# Editing an antibody Fv against a bacterial acyl carrier protein

Target, a bacterial acyl carrier protein: MDNKDKVLDILKKYTAVCKEDITEKSEIYGDLAISSIKFYLMILDIESSFNIKFENVLIGSPEFNTVGSLIQHIIKVRCDKNE

Starting antibody Fv: VH: EVQLQQPGPVLVKPGASVRMSCKASGYTSDLRFFNWVKQSHGKSLEWIGIIGPDPDFIKYNQKFKGKATLTVDTSSSTAYMELNSLTSEDSAVYYCTRFDVSNESDELYEYWGQGTSVTVSS VL: DVVLTQTPLSLPVNIGDQASISCKSTKSEYGSIIYDLLDWYLQKPGQSPQLLIYLVSKRASGVPDRFSGSGSGTDFTLKISRVEAEDLGVYYCFQQPGDYTFGSGTKLEIK

Predicted structure:
Amino acid sequence: MDNKDKVLDILKKYTAVCKEDITEKSEIYGDLAISSIKFYLMILDIESSFNIKFENVLIGSPEFNTVGSLIQHIIKVRCDKNE
Amino acid sequence: EVQLQQPGPVLVKPGASVRMSCKASGYTSDLRFFNWVKQSHGKSLEWIGIIGPDPDFIKYNQKFKGKATLTVDTSSSTAYMELNSLTSEDSAVYYCTRFDVSNESDELYEYWGQGTSVTVSS
Amino acid sequence: DVVLTQTPLSLPVNIGDQASISCKSTKSEYGSIIYDLLDWYLQKPGQSPQLLIYLVSKRASGVPDRFSGSGSGTDFTLKISRVEAEDLGVYYCFQQPGDYTFGSGTKLEIK
Repeated sequence: MDNKDKVLDILKKYTAVCKEDITEKSEIYGDLAISSIKFYLMILDIESSFNIKFENVLIGSPEFNTVGSLIQHIIKVRCDKNE
Repeated sequence: EVQLQQPGPVLVKPGASVRMSCKASGYTSDLRFFNWVKQSHGKSLEWIGIIGPDPDFIKYNQKFKGKATLTVDTSSSTAYMELNSLTSEDSAVYYCTRFDVSNESDELYEYWGQGTSVTVSS
Repeated sequence: DVVLTQTPLSLPVNIGDQASISCKSTKSEYGSIIYDLLDWYLQKPGQSPQLLIYLVSKRASGVPDRFSGSGSGTDFTLKISRVEAEDLGVYYCFQQPGDYTFGSGTKLEIK
């Protein structure tokens, strides 16, 4: 299962938007309405699913703007963990 | 309004296990998370773990890994916690709590059970 | 390990006073801690805890606006602008990143 599919399976839990309508350009706050406590629950779910730990997580940070930027940040954090 | 029903006080012997339930009545949202919290007499609260909305999202406080096991039966809206290998240090009140978040709004509702008192005594 | 230290441990007040409770974390190697996941709870005598504030400053549903939360980094504050009798009890802060830690507690009580 690639990283995008795994992220989409997580995101669908925290948004009313259908999985098939979520794209890498989808804005996590603006398009998916993932904010407030939902945002932080999503982050914890991702950390558990990918066995990673994010640093300095804040709503509105650039790495969490879109689904695409989130996927790239997950990849980066996984690569850094291995080194 | 969601209500969480926990069993009444339990007296158990050292070395035994206890399994306690937390039955939720009322259905209010898509995101339903159960937490368990320990409070020893005269001490602060200790978070044990969280489960939900699926059985696959489980996180434990490291202190309670191996001691506590969390499960959920989504069809009956009931969460369970099992404590194994009980010692006097496990004597406490154990709360279940549930928070609900709607997929369509940012409102948070949090509910607490009345707690189950567990006494471990020889 | 993250430890949340609350001050004061006991806060005697008169009804109508302002009250301020501090919660300070040991910001250790968890400098990556999610700072916005700080909650405040009240446990009234003989009752279960109840959520007052989440995400540092957001009031839970039904919580009066005399309660306010603030802070960032390692230092957080709960303020009550005018204490009422129903506000008496023990207040706990709670921070989720790392090991999901409750603070030591602050008892708000009548002088």

The site is largely helical, with hydrophobic Tyr14, Ile37, Tyr40, Leu41 and Leu44 among charged residues such as Lys13, Lys38 and Asp45. Neighbouring loops contribute Ser35, Ser36 and the stretch from Lys53 to Ile59.

Binder residues are marked HC (heavy chain) or LC (light chain), and unmarked residues belong to the target. Numbering is sequential along each chain. Each trial edits the parent sequence, meaning the best design so far. All structures and outcomes here are computed predictions, and no binding has been measured.

## Trial 1

What does HC F99E/E104I, in CDR-H3, do?

Result: Predicted affinity falls, and the parent sequence stays. HC Phe99 rests against Leu41, while HC Glu104 only grazes Lys38. The variant cannot be placed reliably, but a charge beside leucine is a plausible cost.

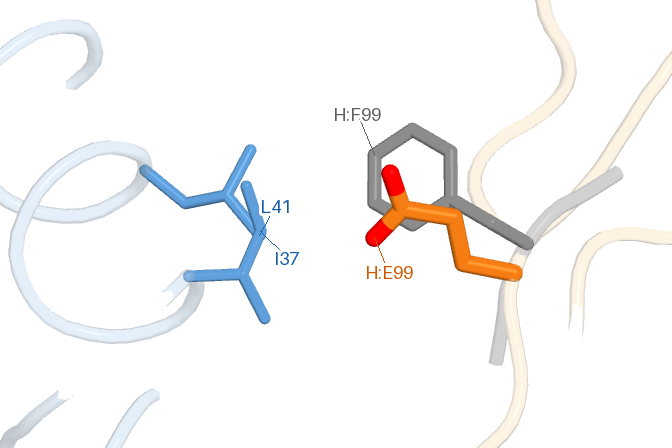
HC F99E overlaid on the parent pose near Ile37 and Leu41, with the old side chain gray, the new one orange and target residues blue. Dashes in these pictures mark polar contacts in a single prediction; the text counts only contacts that most of the models share.

## Trial 2

How does HC S105R with LC L37Q/K58R fare?

Result: The edits lower predicted affinity and are dropped. In the parent sequence, HC Ser105 has a backbone hydrogen bond with Lys38, LC Leu37 meets Tyr40, and LC Lys58 brushes Ser36. The new binding geometry is uncertain; arginine near Lys38 or lost hydrophobic packing could be responsible.

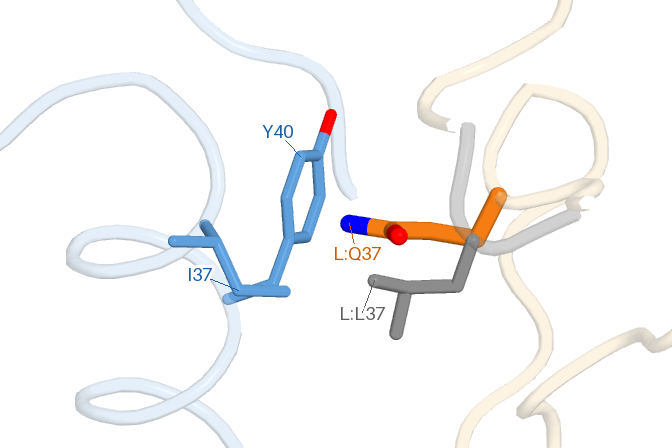
LC L37Q overlaid on the parent pose beside Ile37 and Tyr40.

## Trial 3

What follows from LC Y35R/Y100T?

Result: Predicted affinity holds about level, so the parent sequence stays. LC Arg35 in CDR-L1 gains a faint touch on Leu58, while LC Thr100 in CDR-L3 loses the tyrosine's faint touch on Leu44.

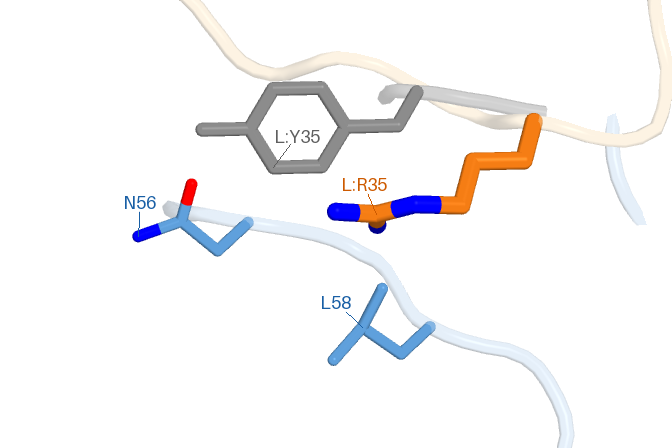
LC Y35R with Asn56 and Leu58.

## Trial 4

What happens with HC D106V and LC G31N/S32H?

Result: Predicted affinity falls, and nothing is kept. HC Asp106 in CDR-H3 forms a hydrogen bond to Ser35 and a salt bridge with Lys38, neither available to a valine side chain. Both original LC residues merely skim Asn56. This suggests the aspartate matters, though the variant has no dependable pose.

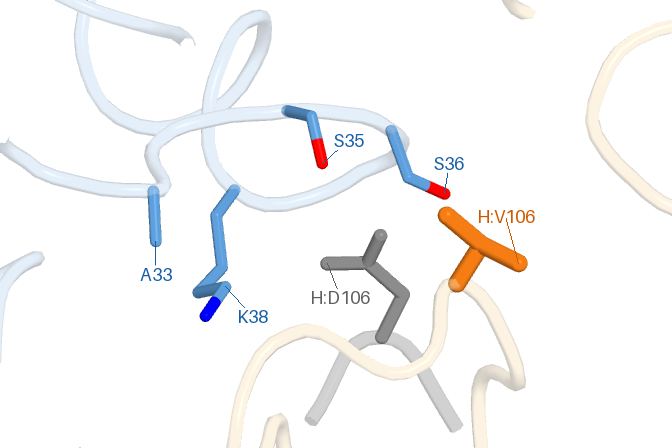
HC D106V overlaid on the parent pose near Ser35, Ser36 and Lys38.

## Trial 5

How does HC F57K with LC K58R compare?

Result: The pair lowers predicted affinity and is discarded. HC Phe57 in CDR-H2 lies against Leu44 and Asp45, and lysine may replace its broad ring poorly. The variant's placement is unresolved, however, and LC K58R near Ser36, shared with trial 2, may contribute.

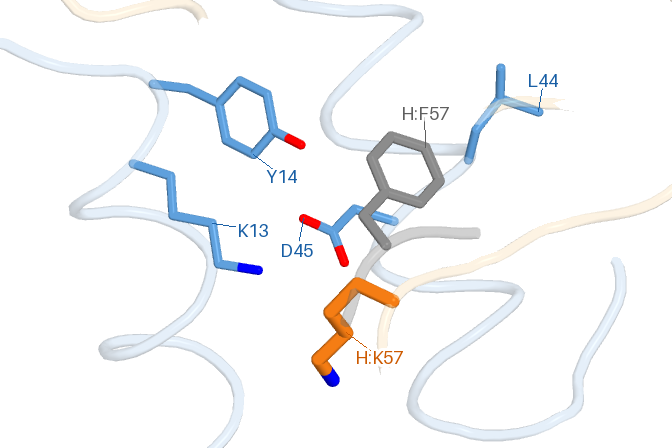
HC F57K overlaid on the parent pose with Lys13, Tyr14, Leu44 and Asp45.

## Trial 6

What does LC S32D/D36K do in CDR-L1?

Result: Predicted affinity hardly moves, and neither edit is kept. LC Asp32 packs against Leu58, where serine only brushed Asn56. LC Lys36 loses a slight Tyr40 contact as LC Ile33 gains one, and HC Ser102 loses its backbone hydrogen bond with Lys38. These changes may cancel.

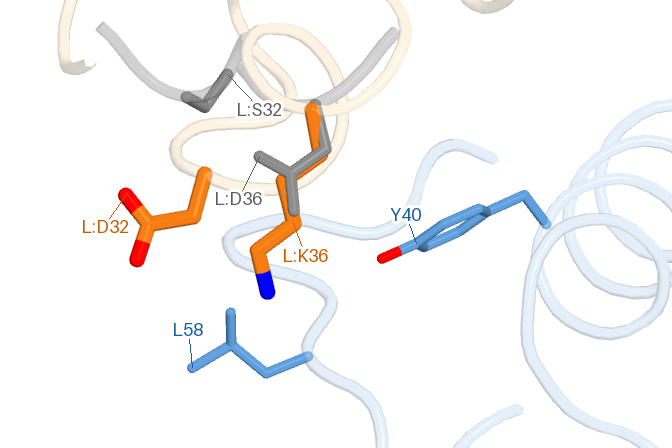
LC S32D/D36K near Tyr40 and Leu58, with the old binder overlaid on the new pose.

## Trial 7

What comes of HC F99Y/E104K with LC G31D?

Result: With predicted affinity about unchanged, the parent sequence stays. HC Tyr99 loses the Leu41 packing, HC Lys104 grazes Ala16 as well as Lys38, and LC Asp31 loses a marginal Asn56 contact. The contacts do not explain why losing that packing is tolerated.

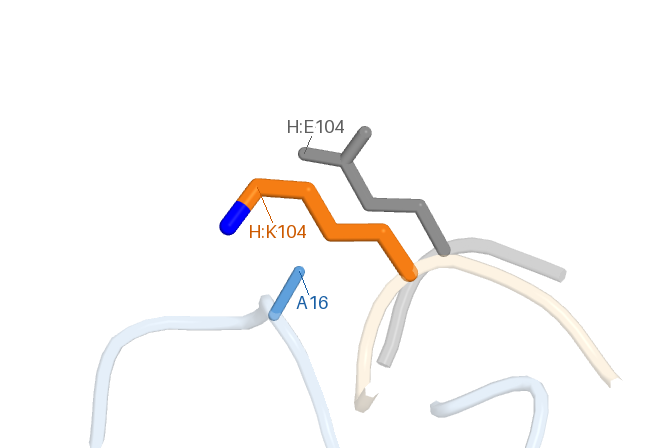
HC E104K beside Ala16.

## Trial 8

How does HC F33Y/L108Y with LC G31L fare?

Result: Predicted affinity rises, and this becomes the parent sequence. HC Tyr108 in CDR-H3 reaches Ile37, where leucine had no lasting contact, and HC Phe99 and LC Leu37 join it there. HC Tyr33 in CDR-H1 keeps Leu41 but stops packing against Tyr14, LC Leu31 makes no stable contact, and HC Ser102 loses its Lys38 bond. Burial of Ile37 probably helps, though no edit is isolated.

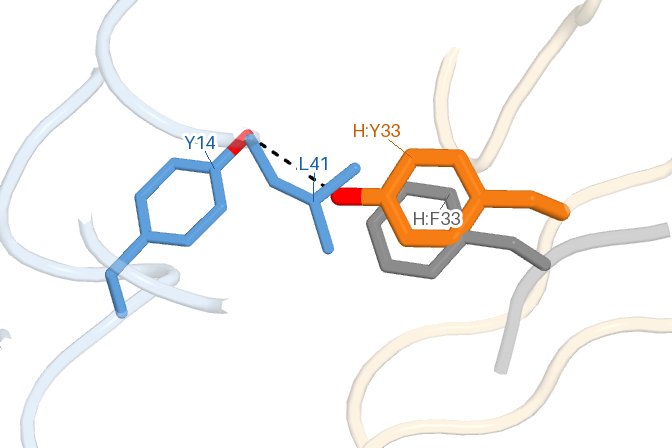
HC F33Y with Tyr14 and Leu41.

## Trial 9

What is the effect of HC Y33L/I58H/K59M?

Result: Predicted affinity falls sharply, so the edits are dropped. In the parent sequence, HC Tyr33 contacts Leu41; in CDR-H2, HC Ile58 has no settled partner and HC Lys59 lies against Leu44, near the like-charged Lys53. Disturbed packing may outweigh any relief of repulsion, but no reliable pose confirms this.

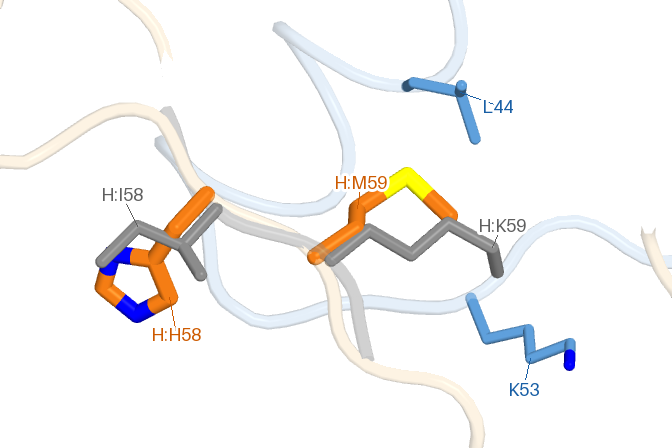
HC I58H/K59M overlaid on the parent pose near Leu44 and Lys53.

## Trial 10

What do HC N103L and LC Q96M do together?

Result: They raise predicted affinity and are carried forward. HC Leu103 in CDR-H3 retains the backbone hydrogen bond with Lys38 and adds packing against Tyr14. In CDR-L3, where glutamine only grazed Ile37, LC Met96 contacts Ile37 and Tyr40 and forms a backbone hydrogen bond with the latter. Nonpolar side chains seem to suit these surfaces better than amides.

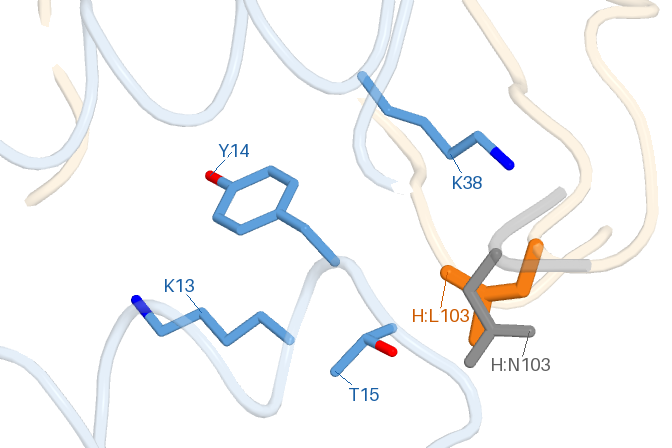
HC N103L with Lys13, Tyr14, Thr15 and Lys38.

## Trial 11

What happens with HC L31F/D106Y?

Result: A steep fall in predicted affinity leaves the parent sequence in place. HC Leu31 in CDR-H1 sits against Tyr14, and HC Asp106 hydrogen-bonds to Ser35. The larger rings may crowd the site or break that bond, although the variant cannot be positioned with confidence.

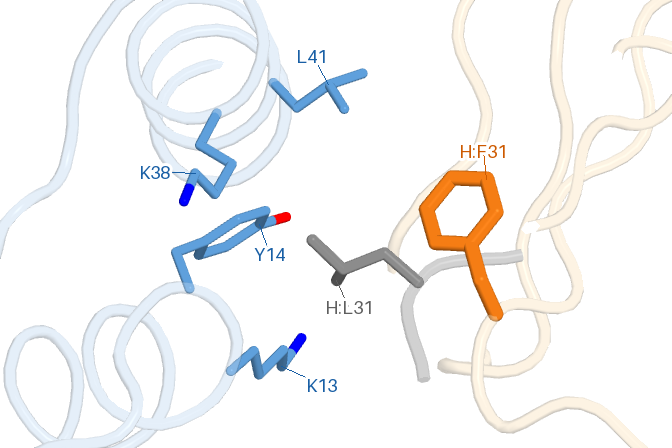
HC L31F overlaid on the parent pose near Lys13, Tyr14, Lys38 and Leu41.

## Trial 12

How does LC I34F/G98S compare?

Result: Predicted affinity stays much the same, and the pair is not kept. LC Phe34 in CDR-L1 spreads over Phe39, Tyr40 and Val57, where isoleucine just reached Val57, and LC Glu29 gains contact with Asn56. LC Ser98, like glycine, skims Tyr40. Extra contacts alone need not improve the prediction.

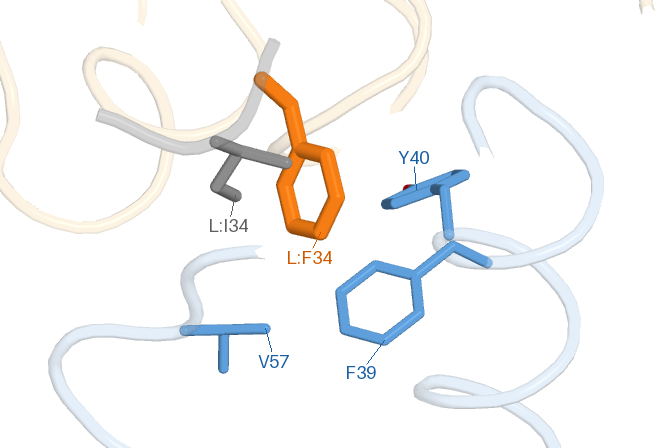
LC I34F near Phe39, Tyr40 and Val57, with the old binder overlaid on the new pose.

## Trial 13

What follows from HC I50V with LC M96Y?

Result: Predicted affinity falls, and both edits are discarded. LC Tyr96 keeps the Ile37 contact and backbone hydrogen bond but stops packing against Tyr40. HC Val50 in CDR-H2 loses a light touch on Leu41. Flexible methionine may fit here better than a rigid ring.

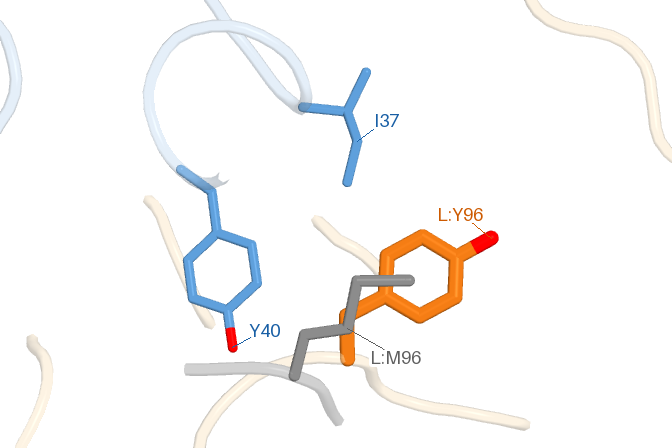
LC M96Y with Ile37 and Tyr40.

## Trial 14

What does HC V101K with LC P97I do?

Result: Predicted affinity falls a long way, so the parent sequence stays. HC Val101 in CDR-H3 nestles against Ile37 and Lys38, and LC Pro97 against Tyr40. No trustworthy pose emerges, but lysine would plausibly put charge beside both a hydrophobic residue and another lysine.

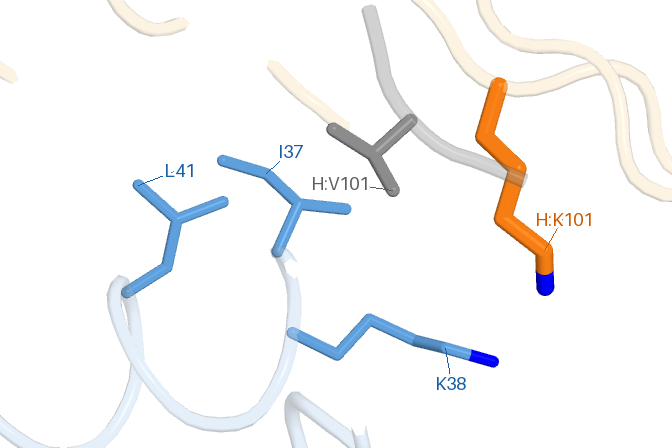
HC V101K overlaid on the parent pose near Ile37, Lys38 and Leu41.

## Trial 15

How does LC P97G/Y100M, in CDR-L3, fare?

Result: A rise in predicted affinity makes this the parent sequence. LC Gly97 trades proline's packing for a backbone hydrogen bond with Tyr40, while LC Met96 loses its own. LC Met100 keeps Tyr40 but releases Leu44. In CDR-L1, LC Glu29 gains a backbone-to-backbone bond with Asn56, and LC Tyr30 packs against and hydrogen-bonds to Glu47. A more flexible CDR-L3 may let its neighbour settle.

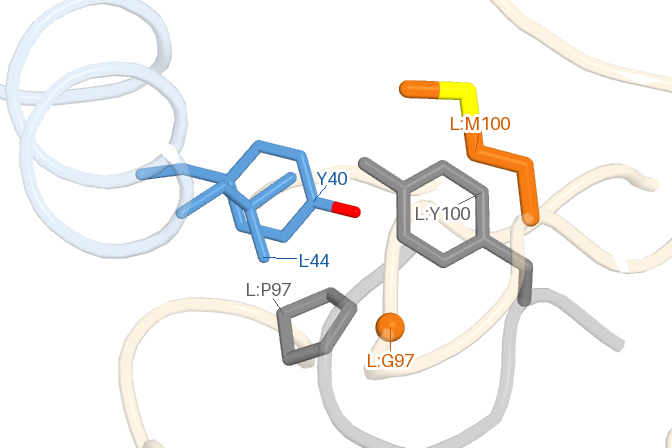
LC P97G/Y100M with Tyr40 and Leu44.

## Trial 16

What comes of HC F99L with LC G98R?

Result: Predicted affinity rises, and both edits are kept. Where glycine only brushed Lys53, LC Arg98 packs against it, forms salt bridges with Glu47 and Glu55, and hydrogen-bonds to the Phe54 backbone. HC Leu99 contacts Leu41 as well as Ile37. Elsewhere, HC Ile58 gains a backbone hydrogen bond with Ser48, and LC Tyr30 shifts from Lys53 and Phe54 to Ile43 and Leu44. Charge pairing and hydrophobic fit may both contribute.

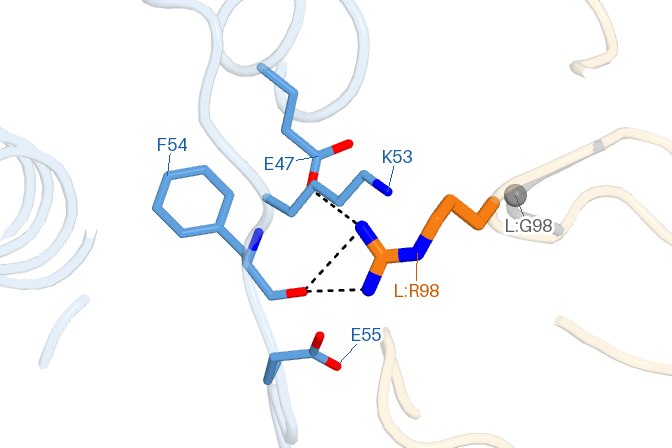
LC G98R with Glu47, Lys53, Phe54 and Glu55.

## Trial 17

What is the effect of LC Y30S/D36N?

Result: The pair lowers predicted affinity and is dropped. LC Tyr30 packs against Ile43, Leu44 and Glu47 and hydrogen-bonds to Glu47 and, through its backbone, Asn56 and Val57. Serine retains only a trace of contact with Asn56, and contacts at HC Ile58, LC Glu29 and LC Ser32 also go. LC position 36 has no steady partner either way, making the lost ring the likelier cause.

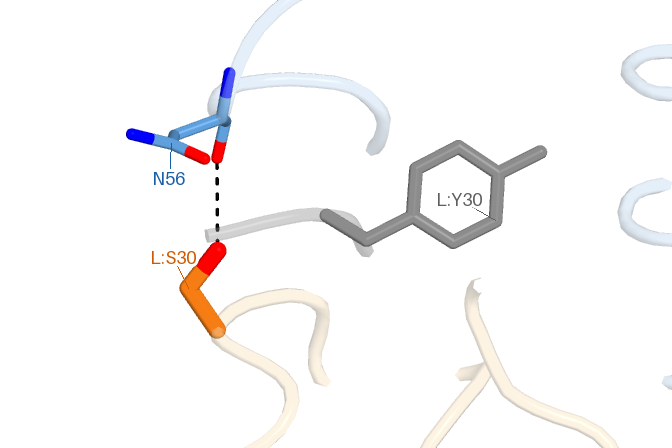
LC Y30S near Asn56, with the old binder overlaid on the new pose.

## Trial 18

What happens with HC P55D/L99V?

Result: Predicted affinity falls, and the parent sequence stands. HC Asp55 in CDR-H2 loses proline's packing and backbone hydrogen bond with Lys13, despite its complementary charge. The shorter HC Val99 misses Leu41 and scarcely reaches Ile37. HC Ser102 regains its Lys38 bond, apparently too little to compensate.

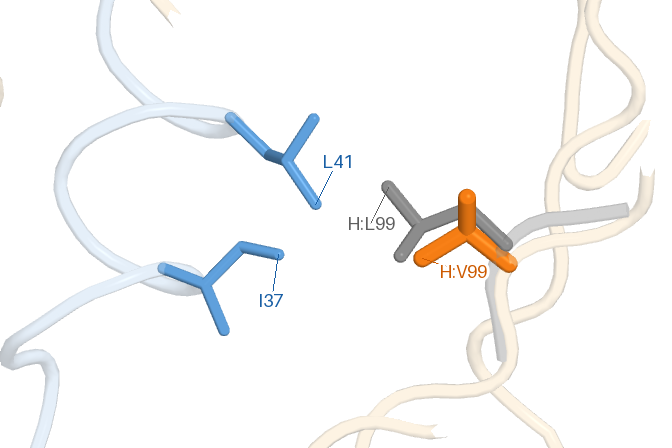
HC L99V with Ile37 and Leu41.

## The best design

The design from trial 16 is the best overall, with predicted affinity far above the start and a confidently modelled interface. It carries HC F33Y/F99L/N103L/L108Y and LC G31L/Q96M/P97G/G98R/Y100M.

Final sequence: VH: EVQLQQPGPVLVKPGASVRMSCKASGYTSDLRYFNWVKQSHGKSLEWIGIIGPDPDFIKYNQKFKGKATLTVDTSSSTAYMELNSLTSEDSAVYYCTRLDVSLESDEYYEYWGQGTSVTVSS VL: DVVLTQTPLSLPVNIGDQASISCKSTKSEYLSIIYDLLDWYLQKPGQSPQLLIYLVSKRASGVPDRFSGSGSGTDFTLKISRVEAEDLGVYYCFQMGRDMTFGSGTKLEIK

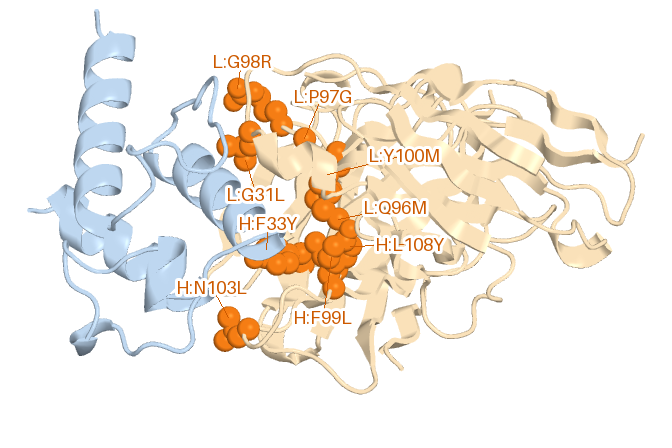
The whole final complex, with the target pale blue, the binder pale orange and side chains that differ from the start as orange spheres.

## What this target wants

Because every trial combines edits, preferences at single positions are inferences. The predictions favor hydrophobic cover for Ile37, Tyr40 and Leu41, supplied by HC Tyr33, HC Leu99, HC Val101, HC Tyr108, LC Leu37 and methionines at LC 96 and 100. HC Leu31 and HC Leu103 extend it to Tyr14, and HC Phe57 to Leu44.

Around this patch, they favor matched polar partners: LC Arg98 for Glu47 and Glu55, HC Asp106 for Ser35, and LC Tyr30 for both packing and a bond to Glu47. Backbone bonds accompany HC Pro55 and LC Gly97, and join CDR-L1 to Asn56 and Val57.

They disfavor combinations that put charge on the packing positions HC 55, 57, 99 or 101, replace HC Asp106, remove the rings of HC Tyr33 or LC Tyr30, shorten HC Leu99, or add rings at HC 31 or LC 96.